Mutating a nanobody against bovine Mth938 domain-containing protein

The target was the Mth938 domain-containing protein of Bos taurus: MSSPEIASLSWGQMKVQGSTKIYKDCKVWPGGSRDWDWRETGTEHSPGVQPADVEEVVEKGVQILVIGRGMSEALKVPPSTVEYLKKKGIDVRVLQTEQAVKEYNALATQGIRVGGVFHSTC

The starting binder was a 117-residue nanobody: EVQLVESGGGLVQPGRSLTLSCAASGFQIHLAVNGWYRQAPGKQRELVAAIYKQQGNLADSVKGRFTISRDNAKNSIYLQMNSLRPEDTALYYCAALDLKKITNKYWGQGTQVTVSS

Backbone model:
Amino acid sequence: MSSPEIASLSWGQMKVQGSTKIYKDCKVWPGGSRDWDWRETGTEHSPGVQPADVEEVVEKGVQILVIGRGMSEALKVPPSTVEYLKKKGIDVRVLQTEQAVKEYNALATQGIRVGGVFHSTC
Amino acid sequence: EVQLVESGGGLVQPGRSLTLSCAASGFQIHLAVNGWYRQAPGKQRELVAAIYKQQGNLADSVKGRFTISRDNAKNSIYLQMNSLRPEDTALYYCAALDLKKITNKYWGQGTQVTVSS
Repeated sequence: MSSPEIASLSWGQMKVQGSTKIYKDCKVWPGGSRDWDWRETGTEHSPGVQPADVEEVVEKGVQILVIGRGMSEALKVPPSTVEYLKKKGIDVRVLQTEQAVKEYNALATQGIRVGGVFHSTC
Repeated sequence: EVQLVESGGGLVQPGRSLTLSCAASGFQIHLAVNGWYRQAPGKQRELVAAIYKQQGNLADSVKGRFTISRDNAKNSIYLQMNSLRPEDTALYYCAALDLKKITNKYWGQGTQVTVSS
């Protein structure tokens, strides 16, 4: 299954190809997307994205995982999460969310299995 | 300067095989996501196959018939096309997404594949 494109991004709103939902925070993987609910993992802006936040996307089988750390880059990505991804053989790209969406879409349209977790507010 | 040069196209009968080659210069293919696209007359360009590291992905329409590969030493990407059909007739393009500048996609000029009896 192919990675869906992110159809639009604005502050606090993301749309993903093939989904009728408007996300604030979202997870995306080959064949799907859903809300990224920080309450499921206890995630906060600091210390930031935990391995548990990306585990679902990893389990879908991705070659590259893009992390959008917020429009103002307030969401931290600690070294433990980067190391978790490296141990799984996954290349990680951590970027401000506008740039993250651009890179994610470029990868998705080139046909590789790319996934991501995106924060569309601060 | 990045260049992608395709070769190996031609006129072939249905059921035959062709191997397309793409010679890359100005970047290292092992640092890129590489792909083959095709465009038939009057249609939009479509992805045929992509490869990153050792993992290749194929469009559903060509699974089981085509194979993508690369040779890092020759800095080249290949598309093996078996069991060719008239609907495979198209201009075939090599493309690269260099991970150093991931928002820029580079294209070759294309090589024509025509499958006709």

All structures and outcomes here were computed predictions, not measurements. Residues are numbered sequentially along each chain, not by an antibody scheme.

The nanobody sat against a target helix, the loop after it and neighboring strands. Its Val33 (CDR1), Tyr37 and Leu47 (framework), and Leu97 and Lys105 (CDR3) surrounded the target's Gln110. CDR2 met the target's Gln63, Ile64 and Asp91, while CDR3 also reached Arg93, Glu103 and Leu107. Each mutant was compared with its parent sequence, the best design up to that point.

Mutant 1. If given Tyr52His, Ile102Leu and Asn104Lys, the binder was predicted to bind about as well as before. In CDR2, histidine kept tyrosine's hydrogen bond to target Asp91 and packing on Ile64, but stopped packing on Gln63 and Asp91. In CDR3, Leu102 met the same partners as isoleucine, and position 104 had no steady partner. The starting design remained the parent.

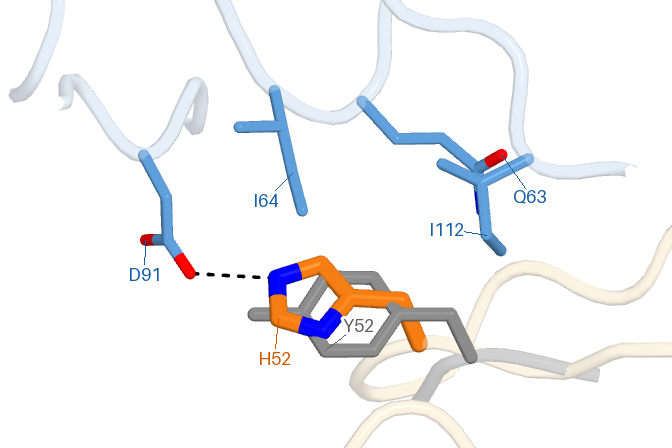
Tyr52His beside target Gln63, Ile64 and Asp91, with the old side chain gray, the new one orange and target residues blue. Dashes in these pictures mark polar contacts in a single prediction; the text goes by what most predictions agree on, which may be fewer bonds.

Mutant 2. Ile29Val, Asn34Met and Tyr52His together were predicted to be slightly beneficial for binding. His52 again held target Ile64 and Asp91, and binder Tyr37 gained packing against target Gln110. In CDR1, position 29 still lacked steady contact and position 34 still only grazed Gln110. No single mutation could be credited, and all three were carried forward.

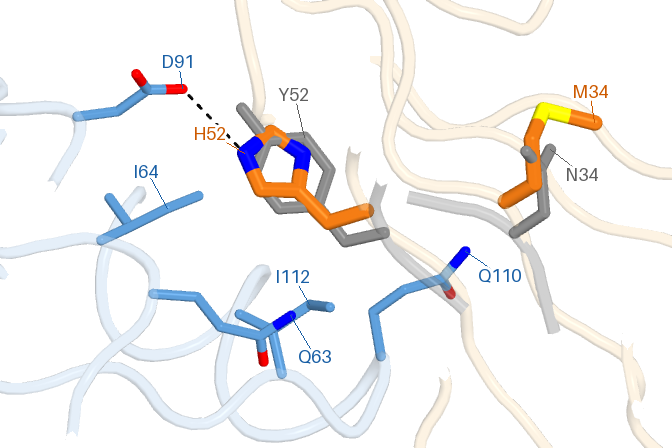
Tyr52His and Asn34Met with target Gln63, Ile64, Asp91 and Gln110.

Mutant 3. Here Leu99Met, Lys101Asn and Ile102Leu, all in CDR3, were examined, and predicted binding was diminished. Met99 kept a backbone hydrogen bond to target Arg93 and added packing on it and Ile64, while contacts at 101 and 102 were unchanged. However, target Asp91 lost its hydrogen bond with binder His52 and its salt bridge with Lys53, which may have outweighed the added packing.

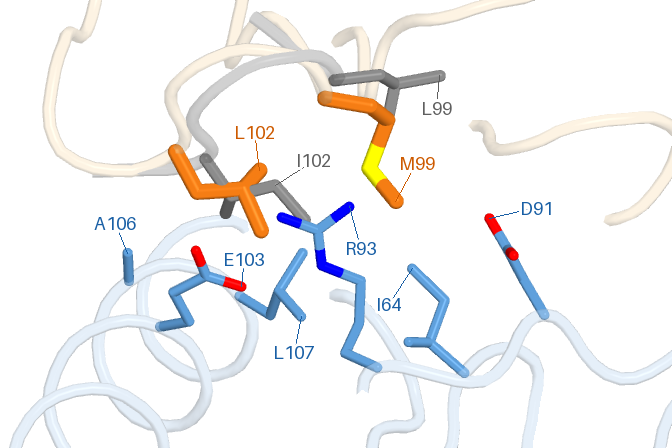
Ile102Leu and Leu99Met with target Ile64, Arg93, Glu103 and Leu107.

Mutant 4. Given His52Thr, Gln55Met and Leu97His, the mutant was expected to fall short of the parent sequence. The pose shifted. Thr52 still hydrogen-bonded to target Asp91, and Met55 extended CDR2's packing from Gln63 to Gly89 and Ile90. But where Leu97 had covered target Ala106, Leu107 and Gln110, the more polar histidine kept only Leu107, suggesting a poorer fit against the helix.

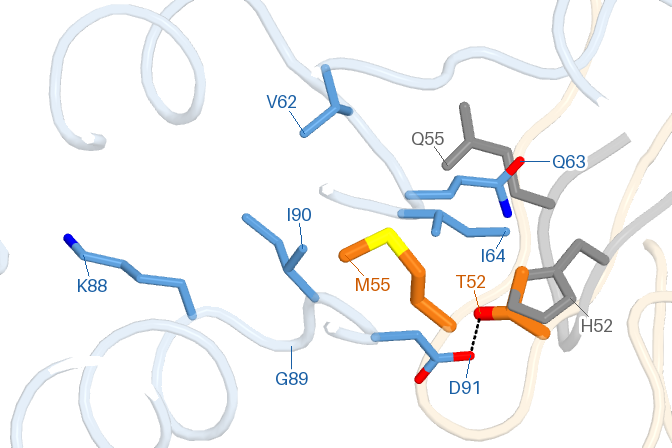
His52Thr and Gln55Met with target Gln63, Ile64, Gly89, Ile90 and Asp91.

Mutant 5. With His30Lys, Leu99Met and Ile102Leu, the binder's modelled hold tightened. Position 30 in CDR1 had no steady contact before or after, Met99 merely brushed target Arg93 where leucine's backbone had bonded, and Leu102 kept isoleucine's partners. These contacts did not explain the gain. Mutant 3 shared two of the mutations, so the difference lay in adding Lys30, keeping Lys101, or both. This became the parent sequence.

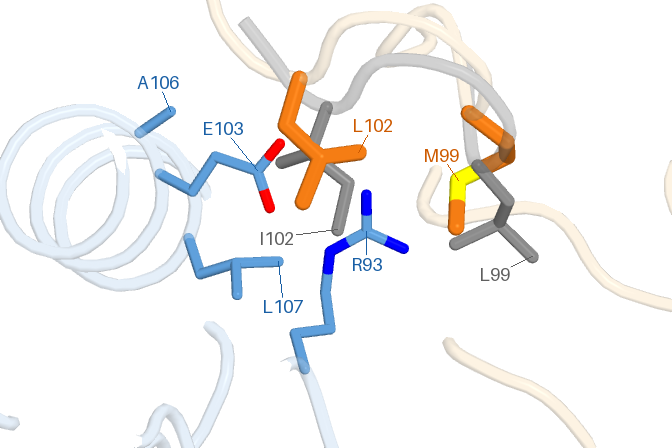
Ile102Leu and Leu99Met with target Arg93, Glu103, Ala106 and Leu107.

Mutant 6. Consider His52Tyr, Gln55Ser and Leu102Ala, which hurt predicted binding. Tyr52 kept the hydrogen bond to target Asp91 and reached Gln63 and Ile112. Serine, however, gave up Gln55's packing and backbone hydrogen bond with target Gln63, and Ala102 no longer reached target Arg93. Shortening two side chains plausibly cost more than the larger ring supplied.

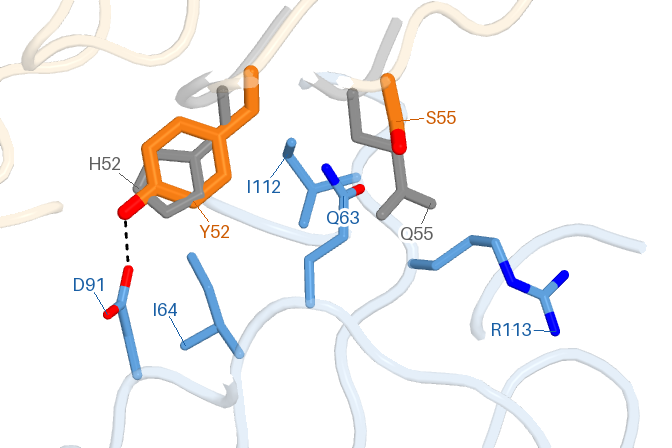
His52Tyr and Gln55Ser with target Gln63, Ile64, Asp91 and Ile112.

Mutant 7. If given His52Met, Leu102Tyr and Thr103Leu, the binder was predicted to bind far worse. Met52, lacking histidine's polar ring, lost the hydrogen bond to target Asp91. Leu102 had nestled against target Arg93, Glu103 and Leu107, whereas tyrosine only skimmed Glu103, perhaps being too bulky for that spot. Its neighbor at 103 exchanged target Lys102 for Glu103 and Ala106.

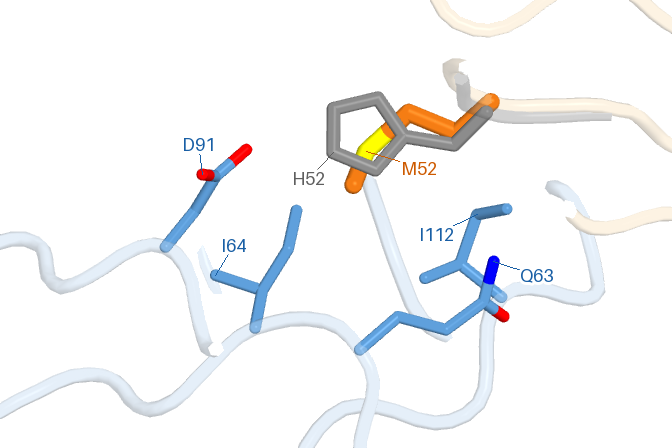
His52Met with target Gln63, Ile64, Asp91 and Ile112.

Mutant 8. Val33Leu, Ile51Met and Leu102Tyr were predicted to be highly detrimental, and the binder could not be placed reliably. In the parent, Val33 had packed against target Leu107, Gln110 and Ile112, Leu102 had also met Leu107, and Ile51 in CDR2 had hardly touched Ile112. Enlarging the residues at 33 and 102 may have crowded the helix.

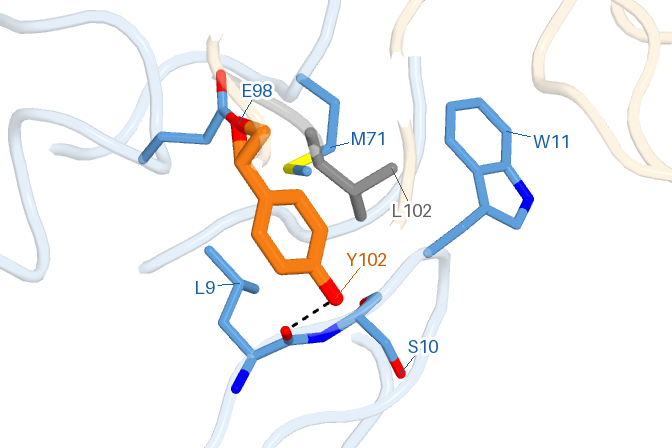
Leu102Tyr, with the parent overlaid on the mutant's pose, near target Leu9, Trp11 and Met71.

Mutant 9. Here Gln28Glu, Leu31Asn and Asn104Lys were examined, and predicted binding was enhanced. None of these positions, two in CDR1 and one in CDR3, touched the target steadily before or after, so contacts offered no explanation. The more polar or charged side chains might have acted indirectly, through loop shape or electrostatics. All three entered the parent sequence.

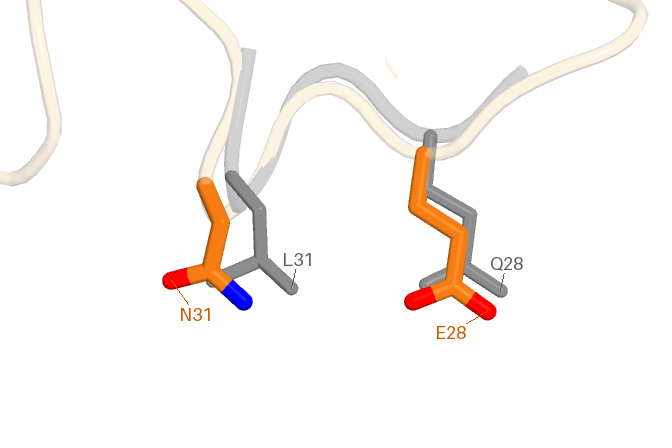
Gln28Glu and Leu31Asn, with no target residue near enough to be drawn.

Mutant 10. Given Gly35Asn, His52Arg and Ala95Ser, the mutant was expected to fall far short of the parent sequence, and no dependable pose emerged. Gly35 in CDR1 and Ala95 in CDR3 had lightly touched target Gln110, possibly leaving little room for growth. Arginine could in principle pair with target Asp91, but is much longer than the histidine that had bonded there.

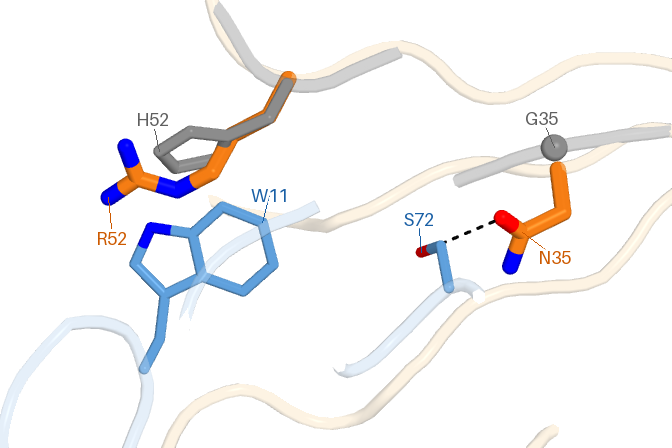
His52Arg and Gly35Asn, with the parent overlaid on the mutant's pose, near target Trp11 and Ser72.

Mutant 11. With Val33Leu, Gln55Ala and Leu102Asn, the modelled hold loosened greatly, leaving the pose uncertain. Each CDR had a contact residue altered: Val33 had rested on target Gln110 and Ile112, Gln55 on Gln63, and Leu102 on Arg93, Glu103 and Leu107. Polar asparagine probably suited that last surface poorly, though its effect was not isolated.

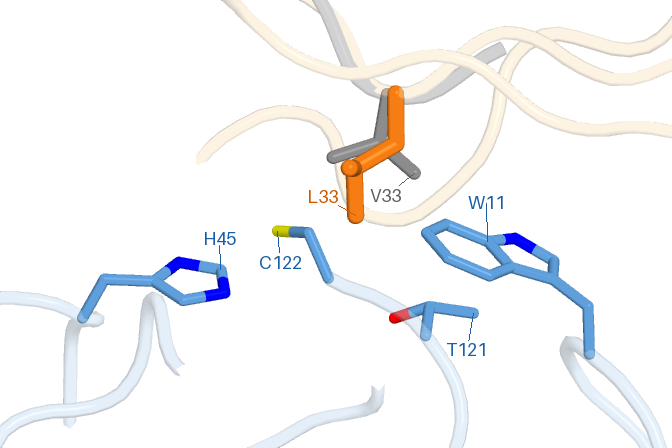
Val33Leu, with the parent overlaid on the mutant's pose, near target Trp11, His45 and Cys122.

Mutant 12. Take Met34Ser, Ile51Trp and His52Tyr, which hurt predicted binding badly. Tyr52 reproduced histidine's contacts, position 34 still grazed target Gln110, and Trp51 lost a faint contact with target Ile112. Elsewhere, binder Tyr37 and Leu47 stopped packing on target Gln110, and Val33 on Leu107. The size changes at 34 and 51 may have disturbed the structure supporting these residues.

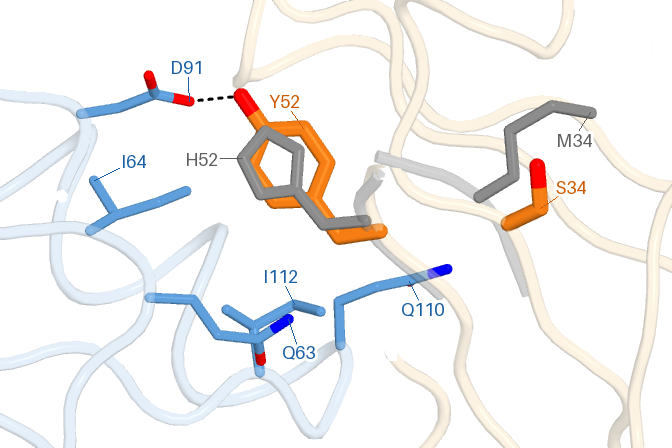
His52Tyr and Met34Ser with target Ile64, Asp91, Gln110 and Ile112.

Mutant 13. If given Val33His, Gly35Tyr and Lys100Gln, the binder was predicted to bind far worse, with no trustworthy placement. Lys100 in CDR3 had only brushed target Arg93. A likelier cause was the arrival of two rings where compact Val33 and Gly35 had accommodated target Gln110.

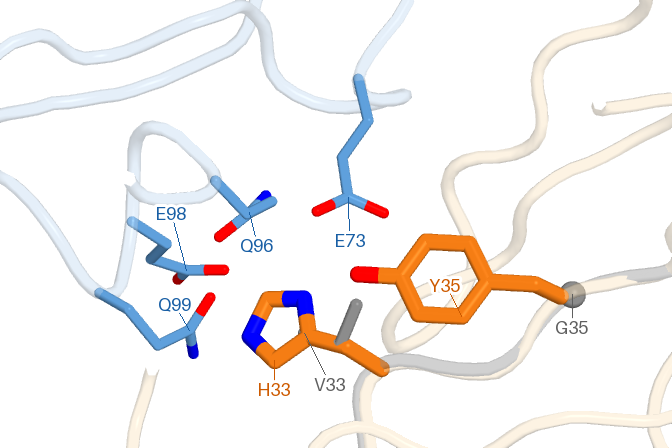
Val33His and Gly35Tyr, with the parent overlaid on the mutant's pose, near target Glu73, Gln96 and Glu98.

Mutant 14. Asn31Leu, Met34Asp and Met99Leu were predicted to be strongly detrimental. Position 31 still had no steady partner, Asp34 grazed target Gln110 as methionine had, and Leu99 lost the backbone hydrogen bond to target Arg93 that Met99 made in this parent. Both leucines had been present in earlier parents, which cast suspicion on a charge at 34, a position that usually faces a nanobody's core.

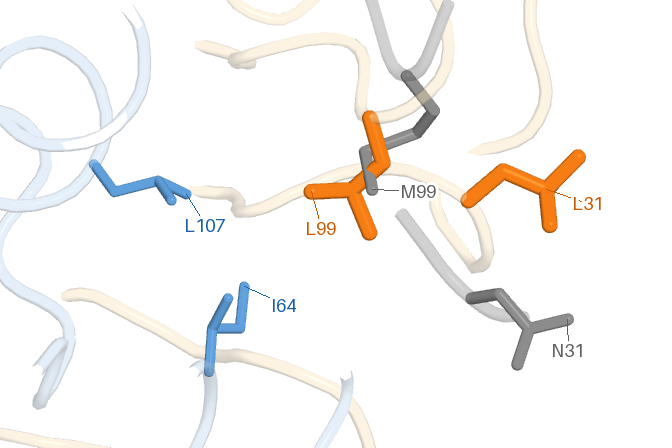
Met99Leu and Asn31Leu with target Ile64 and Leu107.

Mutant 15. Here Asn57Tyr, Ala95Leu and Met99Asp were examined, and predicted binding was sharply diminished. No reliable pose remained to show new contacts. Asn57 in CDR2 had hydrogen-bonded to target Gln63 and the Gly111 backbone, a bridge tyrosine would struggle to copy. Leu95 may also have crowded target Gln110, and any attraction between Asp99 and target Arg93 evidently did not compensate.

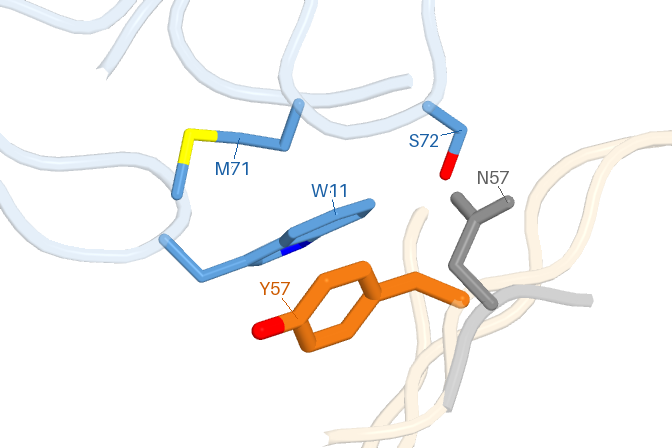
Asn57Tyr, with the parent overlaid on the mutant's pose, near target Trp11, Met71 and Ser72.

Mutant 16. Given His52Ile, Asn57Tyr and Leu97Met, the mutant was expected to trail the parent sequence by a wide margin, and its pose was unresolved. Isoleucine's side chain could not replace His52's hydrogen bond to target Asp91. Losing Asn57's two bonds as well could have unmoored CDR2, while Met97 replaced a leucine that had packed against target Gln110.

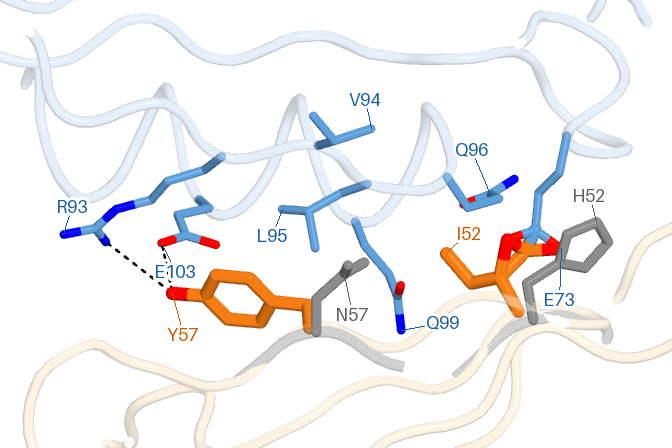
His52Ile and Asn57Tyr, with the parent overlaid on the mutant's pose, near target Arg93, Gln96 and Glu103.

Mutant 17. With Ala50Tyr, His52Leu and Leu97Asn, the computed hold loosened severely, and no convincing pose was found. Ala50 in CDR2 had lain against target Gly111, probably too close to admit a ring. Leu52 offered no polar group to target Asp91, and Asn97 removed a hydrophobic side chain from beside target Gln110.

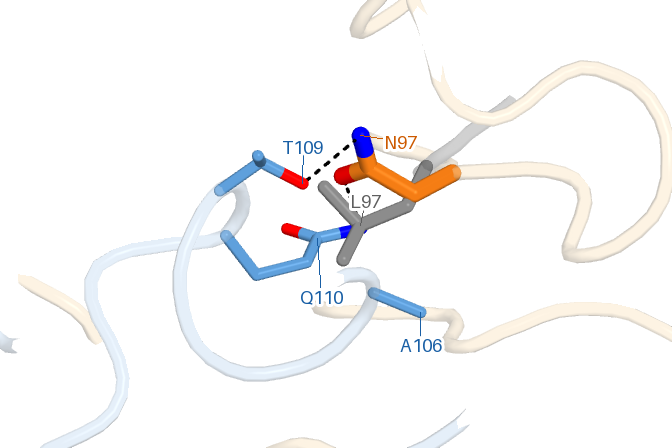
Leu97Asn, with the parent overlaid on the mutant's pose, near target Ala106, Thr109 and Gln110.

Mutant 18. Consider Val33Leu, His52Ile and Thr103Lys, which greatly hurt predicted binding. In a shifted pose, Leu33 kept target Ile112 but traded Leu107 and Gln110 for Ile64. Ile52 touched target Asp91 without a hydrogen bond. Lys103 lost threonine's packing on target Lys102, possibly through charge repulsion.

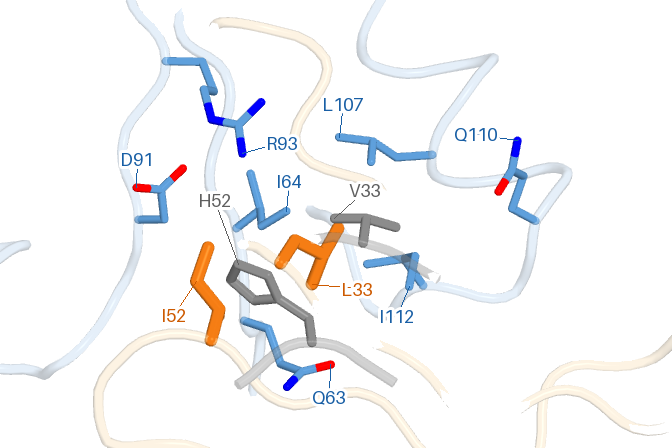
Val33Leu and His52Ile with target Ile64, Asp91, Leu107, Gln110 and Ile112.

The best design overall was mutant 9: EVQLVESGGGLVQPGRSLTLSCAASGFEVKNAVMGWYRQAPGKQRELVAAIHKQQGNLADSVKGRFTISRDNAKNSIYLQMNSLRPEDTALYYCAALDMKKLTKKYWGQGTQVTVSS

It carried Gln28Glu, Ile29Val, His30Lys, Leu31Asn, Asn34Met, Tyr52His, Leu99Met, Ile102Leu and Asn104Lys. It was predicted to bind far better than the start, with moderate confidence in its modelled interface.

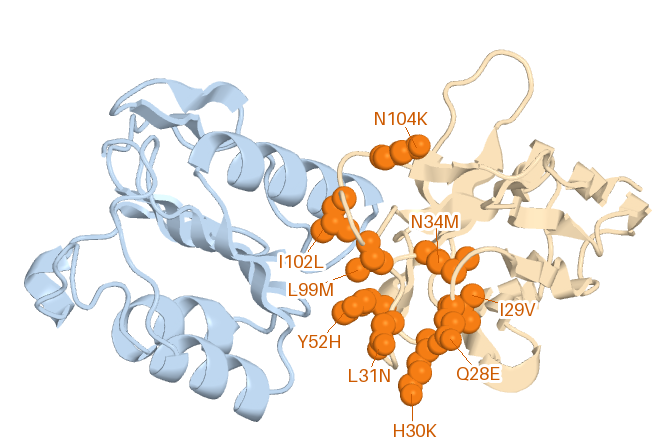
The final complex, with the target pale blue, the binder pale orange and side chains that differ from the start as orange spheres.

The predictions favored a binder that enclosed target Gln110 with compact Val33, hydrophobic Leu47 and Leu97, and hydrogen bonds from Tyr37 and Lys105. At target Asp91 they favored a hydrogen bond from His52 and a salt bridge from Lys53, and at target Gln63, the polar Gln55 and Asn57. A medium aliphatic side chain at binder position 102 suited target Arg93, Glu103 and Leu107, supported by Met99's backbone bond and Thr103's packing. Every improvement left this core largely intact and included CDR1 mutations away from direct contact.

The predictions disfavored mutants with more bulk at binder positions 33, 35, 50, 57 or 95, a nonpolar residue at 52, serine or aspartate at 34, a replacement for Leu97, or a tiny, polar or aromatic residue at 102. Because mutations always came in threes, these single-position preferences remain inferences.